# A minibinder on the helices and loops of a PilZ domain-containing protein

The surface that this binder covers has two parts. One is helical, with leucine and isoleucine side chains set among positively charged arginine and lysine. The other is made of loops, which present tyrosine, histidine and several nonpolar residues. Both belong to a PilZ domain-containing protein from Nitrospirota, of which the sequence here may be a single domain.

Target sequence: MAPHPYSRTYHRFPLFYPVIFGGAPFVGEGILANLSLMGCSVMSDREVLCGSDVRVSVLLPNQKPVLSIELGTIKWVQGHEFGVEFLRLPLEARQRLNSMLRIELIHLLKTRSNRNESPELLNRGR

Starting minibinder, 65 residues: QFLKLSELGVDFESEDEIWEYMFDEVEEEYEEEEKRNGKVSEEELEKIWDRVEEKYYPAFEKLAQ

The predicted pose of the binder on its target:
């Protein structure tokens, strides 16, 4: 159990769903590289600016509606990848994200157990 | 304010923080069970999650108030 009550590095799950993202005045598309409770990183050919506000929609297979991040901040840009810190999600989207990552944790732990390895599947940070 | 929440050793500021602590604890209990039995069944993993959710339920209640 972490001793600090309110700020910590969040588990990052390697998930590669399509995304659509936008800020005034642009709209772009890309693929997630990872997702956490409070952030994600995106691979895209669209140039973006660190520090910019962004909206992100994650396209989940066979699920409606899209997972909506109403407001985030681009915290870093490196090559064709950028990182987003989430600032605001609708309540329904927050609940879906939490539930989705719970399921993903369970899935990844079972996969990790079968291989007896410590893969980057439960990467924290970034 | 609540003695139940002191059992967790922290005061939480947001739901996402509580969820992250639950992720950590599920991972820890999974590893302990794997150490004991060599493998963790789907049924046992669901039980681990259920126990962890029950433990952290008071923290969710405190945040809602």
């Amino acid at each position: 159990m972490a001793p600090h009550p309110y700020s910590r590095t969040y588990h990052r799950f390697p998930l590669f769903y399509p995304v659509i993202f936008g800020g005034a005045p642009f709209v772009g598309e890309g693929i997630l590289a990872n997702l956490s409770l409070m952030g994600c990183s995106v691979m895209s050919d669209r140039e973006v600016l660190c520090g910019s506000d962004v909206r992100v929609s994650v396209l989940l297979p066979n699920q409606k509606p899209v997972l909506s991040i109403e407001l985030g901040t681009i915290k870093w840009v490196q090559g064709h990848e950028f990182g987003v810190e989430f600032l605001r999600l609708p309540l329904e989207a927050r609940q879906r994200l939490n539930s989705m990552l719970r399921i993903e944790l369970i899935h990844l732990l079972k996969t990790r157990s079968n291989r007896n390895e410590s893969p980057e599947l439960l990467n924290r940070g970034r | 304010q609540f003695l139940k929440l002191s059992e967790l050793g922290v005061d939480f500021e947001s739901e996402d923080e509580i969820w992250e602590y639950m992720f950590d604890e599920v991972e820890e209990e999974y590893e302990e069970e794997e150490k004991r039995n060599g493998k963790v069944s789907e049924e046992e993993l669901e039980k681990i999650w259920d126990r962890v959710e029950e433990k952290y339920y008071p923290a969710f209640e405190k945040l809602a108030q």

All structures and binding outcomes here are computer predictions, not measurements.

At the start, the binder's first helix spans both parts of the site. Its D16 and E20 face the target's loops, W19 and F23 touch loop and helical residues alike, and V26 and Y30 lie against the target's L105 and L109. The second helix reaches the target's R102, I106 and K110. Each round makes one or more replacements in the working design, the best sequence so far.

## Round 1: E20Q

Binding is evaluated for E20Q, which is predicted to hurt it badly. The binder's E20 rests against the target's Y10 and H11 and hydrogen-bonds to both the backbone and the side chain of H11. Glutamine has the same reach but no charge, and the variant has no reliable placement on the target. In this sequence, at least, the carboxylate may be important for holding the loop. The replacement is dropped.

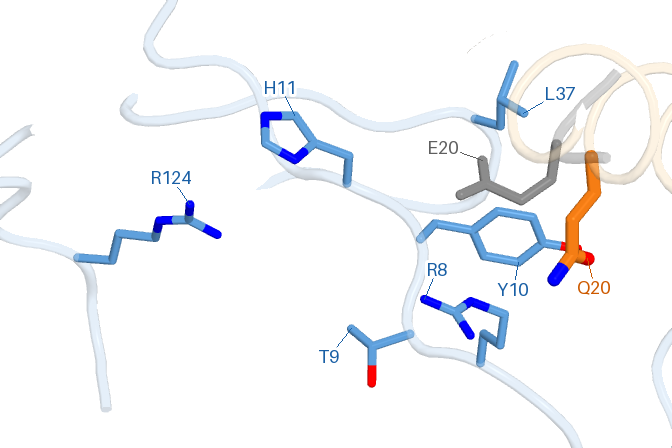
E20Q, with the old side chain in gray, the new one in orange, and target residues including Y10, H11 and L37 in blue. Only one of the repeated predictions is pictured each time, with dashes for its possible hydrogen bonds; the discussion ignores those that don't recur across predictions.

## Round 2: E13D and V26I

Here is what E13D and V26I do to this binder: they sharply lower its predicted affinity. Beforehand, E13 in a binder loop touches the target's Y6, and V26 in the first helix meets the target's L105. One side chain shortens and the other grows, so lost reach and crowding are both possible, but no dependable complex emerges to separate them. Neither is kept.

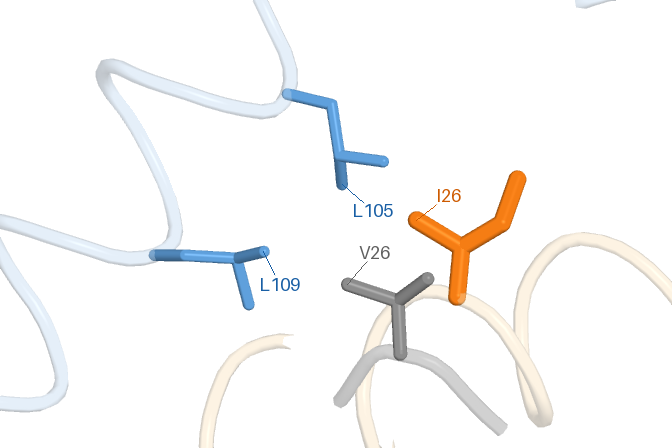
V26I beside the target's L105 and L109.

## Round 3: E17D

In simulations of the complex, the E17D variant is predicted to bind less favorably than the working design. E17, in the binder's first helix, only grazes the target's Y10, and the variant's position is uncertain, so contacts do not explain the loss. Aspartate's weaker tendency to form helices may contribute. E17 stays.

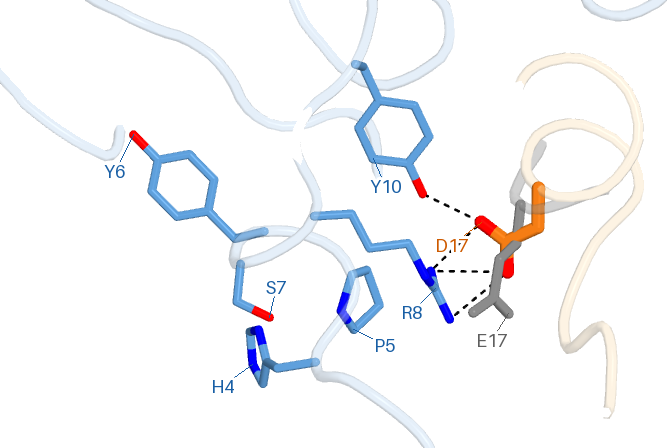
E17D near the target's Y6, R8 and Y10.

## Round 4: D11M, E20Q and L45Q

Within the binder, D11M, E20Q and L45Q together greatly decrease computed affinity. The loop residue D11 has no lasting partner, whereas E20 bonds to the target's H11, and L45 in the second helix leans on the target's I106 and K110. The variant cannot be placed with confidence. A polar amide may suit I106 less than leucine does, but E20Q was already damaging alone and could account for the result. All are discarded.

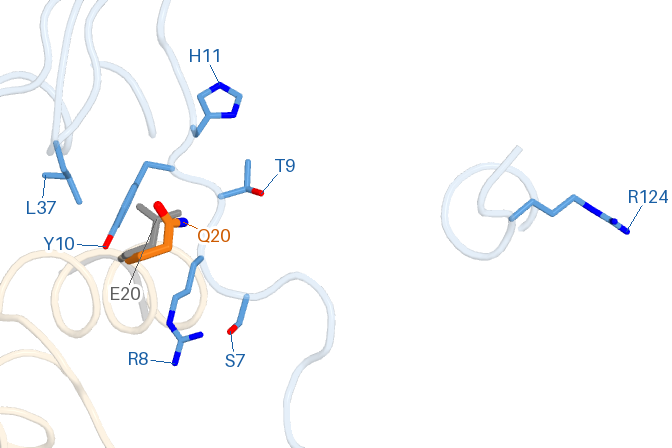
E20Q among the target's T9, Y10, H11 and L37.

## Round 5: E15Q, E20V and F23I

As a result of E15Q, E20V and F23I, much of the predicted affinity is lost. All lie in the first helix, where E15 merely brushes the target's N98, E20 bonds to H11, and F23 nestles among the target's H11, F13, L37, L101, R102 and L105. Valine's side chain cannot hydrogen-bond, and isoleucine lacks the breadth of an aromatic ring. Either could explain why no clear binding mode remains, and the working design is unchanged.

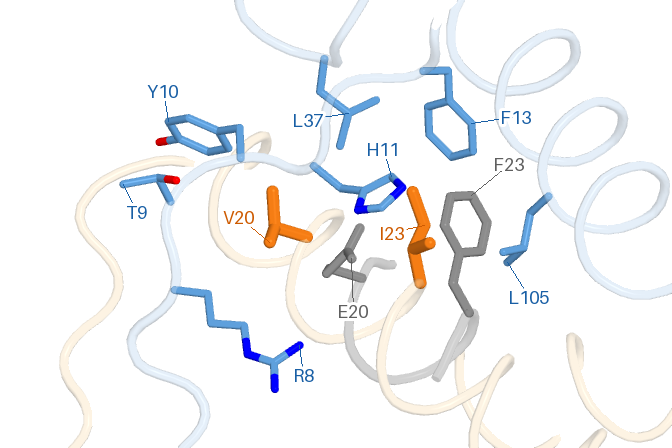
F23I and E20V with the target's Y10, H11, F13, L37 and L105.

## Round 6: Y30M

In the Y30M variant, modelled recognition of the target is far poorer than in the working design. The binder's Y30 lies against the target's L109 and S113, hydrogen-bonding to the L109 backbone and to S113. Methionine yields no trustworthy arrangement. It removes both ring and hydroxyl, and a flexible chain may cover this helical surface less well than a flat, rigid one. It is not adopted.

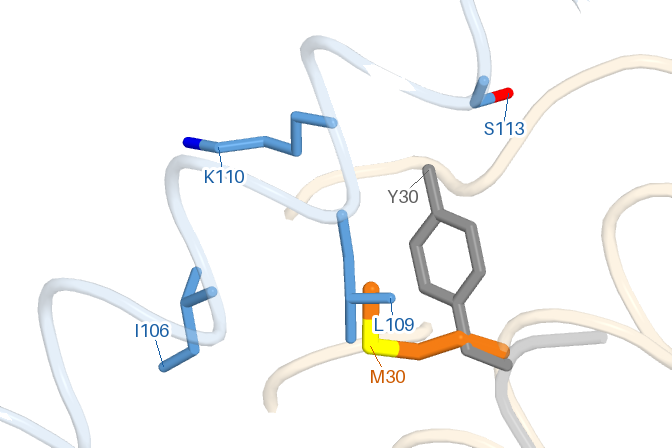
Y30M, laid onto the earlier design's pose, with the target's I106, L109, K110 and S113.

## Round 7: Y30F

Binding is evaluated for Y30F, which is predicted to help it. Phenylalanine gives up the tyrosine's hydrogen bonds, keeps contact with the target's L109 and S113, and also touches R112. Taken with the methionine result, this suggests that the ring is the useful part. A hydroxyl must shed water to enter an interface, and its bonds here may not repay that cost. Y30F enters the working design.

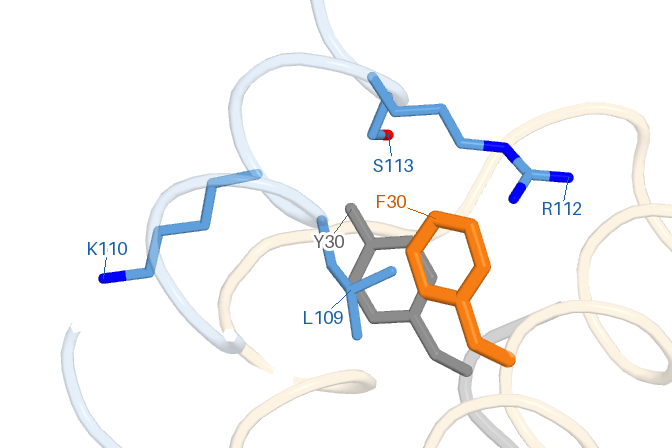
Y30F against the target's L109, K110, R112 and S113.

## Round 8: D16A and K39R

Here is what D16A and K39R do to this binder: they raise its expected affinity substantially. In the working design, D16 hydrogen-bonds to the target's Y10 and touches M38 and R94, while alanine retains only M38. In the binder's loop, K39 has a salt bridge to the target's E117, while arginine just skims S113. Elsewhere, the binder's E15 gains a hydrogen bond to the target's N98.

Both replaced positions lose contacts, so these hardly explain the gain. Alanine may help by favoring the helix and taking a charge away from nonpolar M38, but neither replacement is tested alone. Both are carried forward.

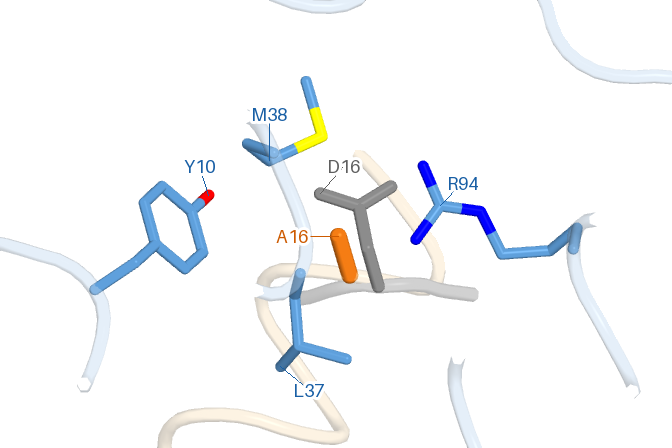
D16A with the target's Y10, L37, M38 and R94.

## Round 9: E42Y

In simulations of the complex, the E42Y variant is predicted to bind about as favorably as the working design. E42, in the second helix, forms a salt bridge with the target's K110, and tyrosine instead lies against I106 and K110. Hydrogen bonds also appear from the binder's E34 to the target's S113 and from the binder's V40 backbone to K110. The new contacts seem to offset the lost ion pair, and E42 is retained.

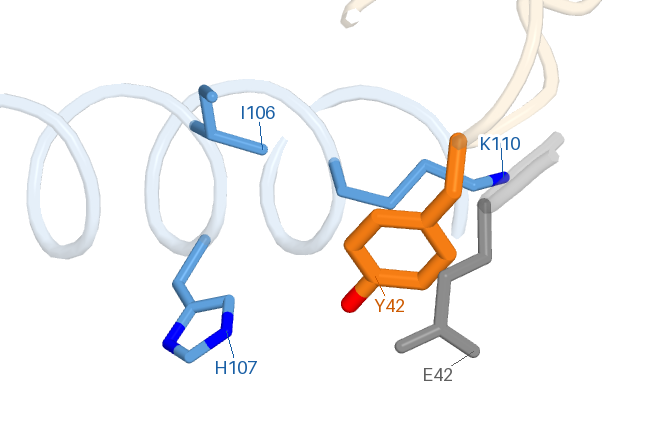
E42Y beside the target's I106, H107 and K110.

## Round 10: V26Y and E27Y

Within the binder, V26Y and E27Y steeply decrease predicted affinity. Both original residues touch the target's L105, and E27 also contacts and hydrogen-bonds to the target's H11. Adjacent tyrosines add considerable bulk to the middle of the first helix and may hold the surfaces apart, although there is no reliable structure to confirm this. The pair is set aside.

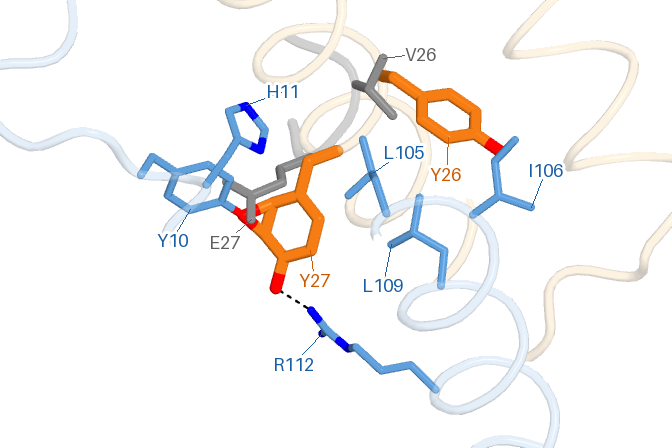
V26Y and E27Y near the target's H11, L105, L109 and R112.

## Round 11: F23Y and E34F

As a result of F23Y and E34F, computed affinity falls a long way, and the binder's placement becomes doubtful. F23Y brings a hydroxyl toward the target's nonpolar F13, L37, L101 and L105, where burial could be costly. E34F removes a hydrogen bond from the far end of the first helix to the target's N116. Their effects cannot be separated, and neither is kept.

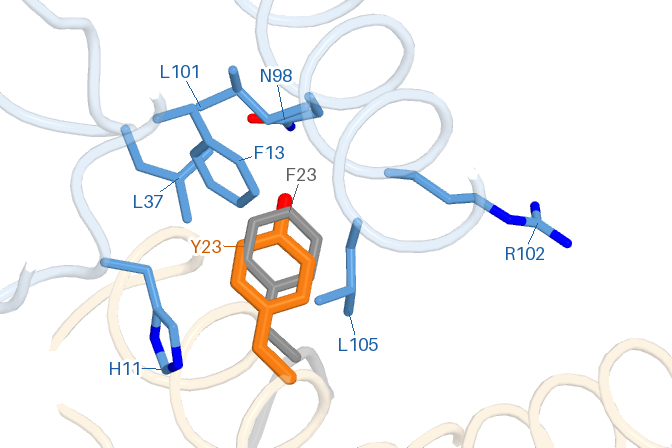
F23Y among the target's H11, F13, L37, L101, R102 and L105.

## Round 12: V26T

In the V26T variant, predicted recognition is much poorer than in the working design, with no well-defined complex. Threonine is nearly the shape of valine but has a hydroxyl in place of a methyl group. Since V26 rests on the target's L105, whose side chain offers no hydrogen-bonding partner, the likely lesson is that this contact needs to be nonpolar. Valine remains.

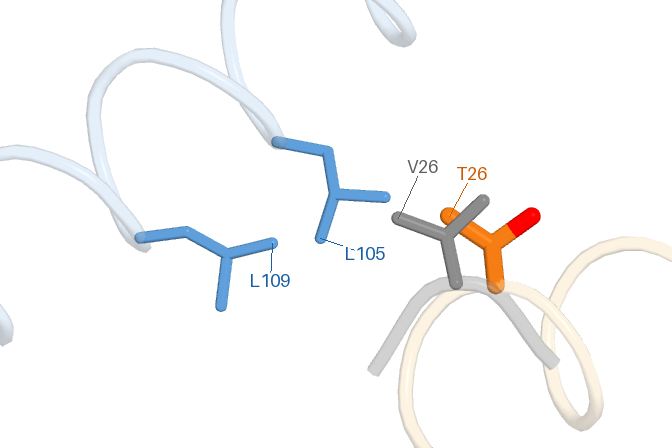
V26T, laid onto the earlier design's pose, beside the target's L105 and L109.

## Round 13: E20Q

Binding is evaluated again for E20Q, which is now predicted neither to help nor to hurt appreciably. Glutamine keeps the contact with the target's Y10 and the bond to the H11 backbone, and it touches L37. The H11 side chain loses its contacts with binder positions 20, 23 and 27.

The replacement that was so costly in round 1 is thus tolerated alongside Y30F, D16A and K39R, perhaps because the binder now depends less on that histidine. With no clear gain, E20 stays.

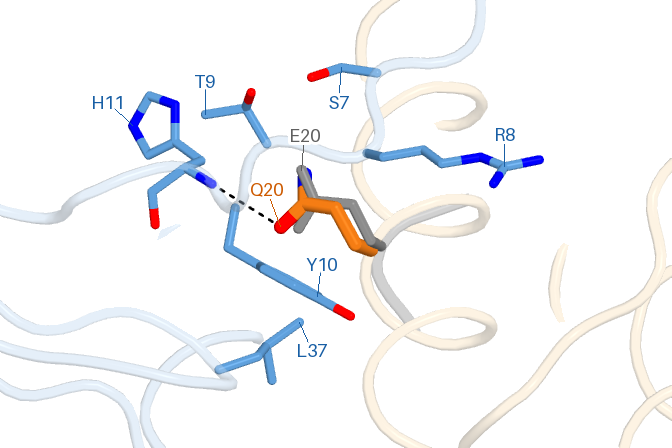
E20Q with the target's R8, Y10, H11 and L37.

## Round 14: E20R, D24P and E42Q

Here is what E20R, D24P and E42Q do to this binder: they lower its modelled affinity severely and leave its position unresolved. Arginine reverses the charge facing the target's H11, and E42Q gives up the salt bridge to the target's K110. D24 scarcely reaches H11, but proline there could distort the first helix directly beside F23. Any of these may contribute, and all are dropped.

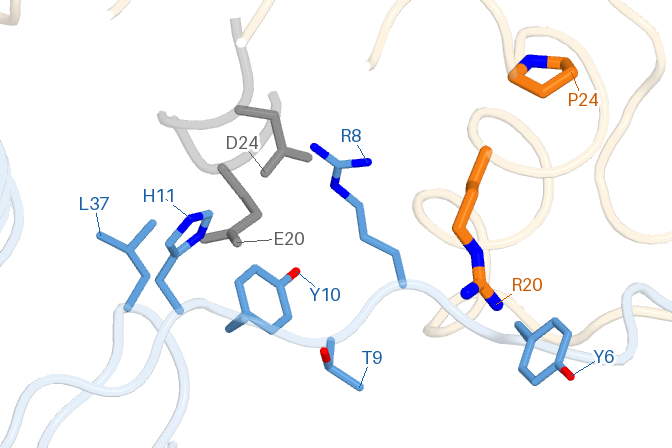
E20R and D24P, laid onto the earlier design's pose, near the target's Y10, H11 and L37.

## Round 15: S14E and E27D

In simulations of the complex, the variant with S14E and E27D is predicted to bind less favorably than the working design. Loop position 14 goes from a faint contact with the target's Y10 to nothing steady. Position 27 leaves the target's H11 and L105 and pairs with R112, while the binder's E31 loses its own bridge to R112 and F23 loses touch with H11. The shorter acid may simply take over a neighbor's partner, and a new contact between the binder's E13 and the target's M38 apparently does not compensate. Neither replacement is retained.

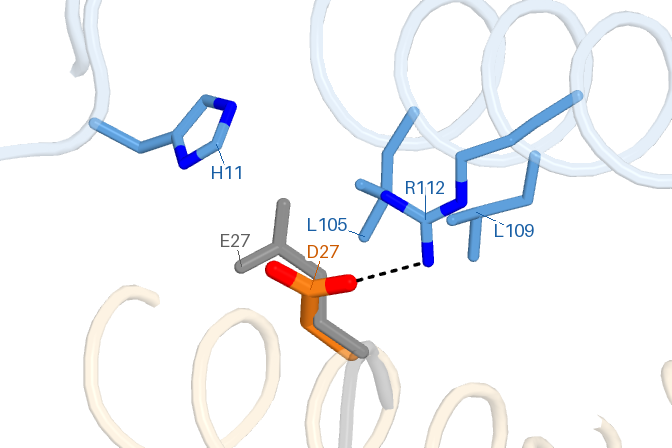
E27D with the target's H11, L105, L109 and R112.

## Round 16: W19N

Within the binder, W19N decreases expected affinity. Tryptophan spans the target's L37, N98 and R102, whereas asparagine reaches only N98. The binder's V26 and L45 also lose their respective contacts with the target's L105 and I106, although its E53 gains a salt bridge to R102. The large ring probably helps seat both helices, and W19 is kept.

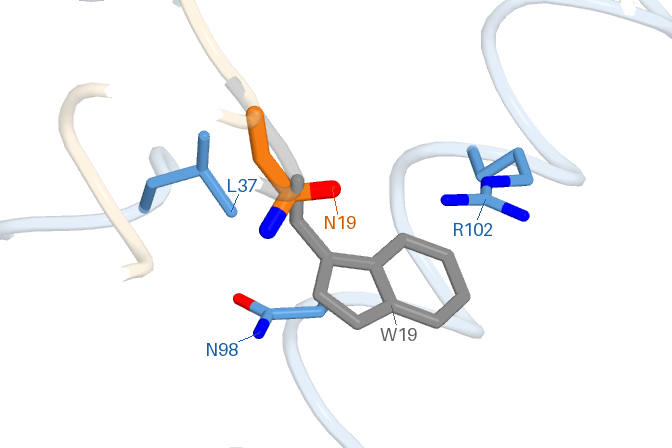
W19N beside the target's L37, N98 and R102.

## Round 17: E20Q, E34H and E42Y

As a result of E20Q, E34H and E42Y, predicted affinity is gained. Q20 holds the target's Y10 and H11 backbone but releases the H11 side chain, as do the binder's F23 and E27. H34 exchanges a hydrogen bond to the target's N116 for packing against S113 and N116. Y42 trades the salt bridge for contact across the target's I106, H107 and K110. The binder shifts on the surface, and its E46 pairs with the target's R102.

E20Q and E42Y were each roughly neutral in this working design, so the benefit may come from H34 or from the combination. All three are carried forward.

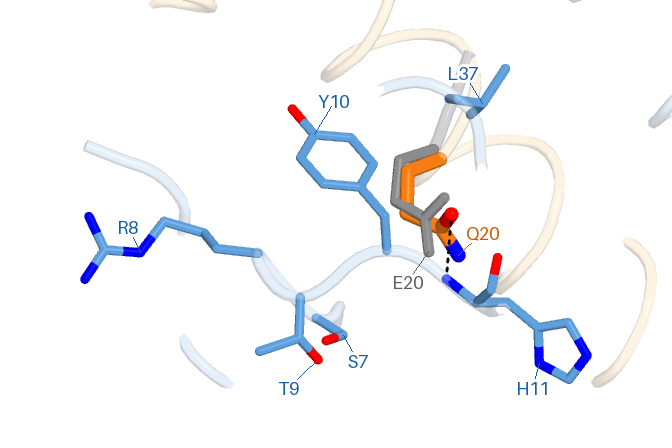
E20Q against the target's T9, Y10, H11 and L37.

## Round 18: L8P and N37Y

In the variant with L8P and N37Y, computed recognition is about equal to that of the working design. Position 8 lies in a binder loop and position 37 in the first helix, and neither has a persistent target contact before or after, which probably explains the indifference. Neither replacement is adopted.

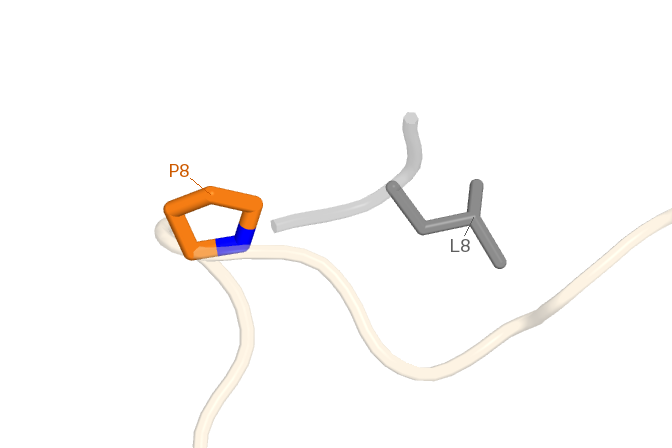
L8P, with the old binder laid onto the new pose and no target residue near enough to be drawn.

## The final design: D16A, E20Q, Y30F, E34H, K39R and E42Y

The best design overall comes from round 17. It is predicted to bind far better than the starting sequence, and its interface is modelled with confidence.

Final sequence: QFLKLSELGVDFESEAEIWQYMFDEVEEEFEEEHKRNGRVSYEELEKIWDRVEEKYYPAFEKLAQ

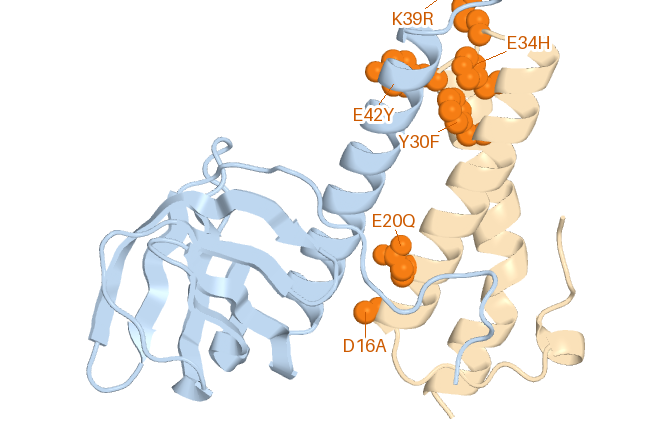
The whole final complex, with the target in pale blue, the binder in pale orange, and side chains that differ from the start as orange spheres.

## What this target wants from a binder

The predictions favor a nonpolar stripe along the binder's first helix: a large ring at W19 against the target's L37 and R102, phenylalanine at 23 between the target's loops and helical surface, compact valine at 26 on L105, and phenylalanine at 30 on L109. Single replacements support this at 19, 26 and 30, while the case for F23 rests on its contacts and on combined replacements. In the second helix, Y42 and L45 cover the target's I106 and K110, and W49 lies on R102.

Around this stripe, the favored design has acids at 27 and 31 for the target's R112, and at 46 for R102. It places alanine at 16 beside the target's M38, histidine at 34 beside S113 and N116, and a hydrogen-bonding side chain at 20 for the H11 backbone, where glutamine serves only after changes elsewhere.

The predictions disfavor removing the rings at 19 or 30, making 26 polar, and shortening E17. Less certainly, they argue against altering F23, adding bulk at 26 and 27, shortening E27, or putting proline within the first helix. They do not require every polar contact to be preserved, since each improvement gives up a hydrogen bond or salt bridge while keeping the nonpolar stripe intact.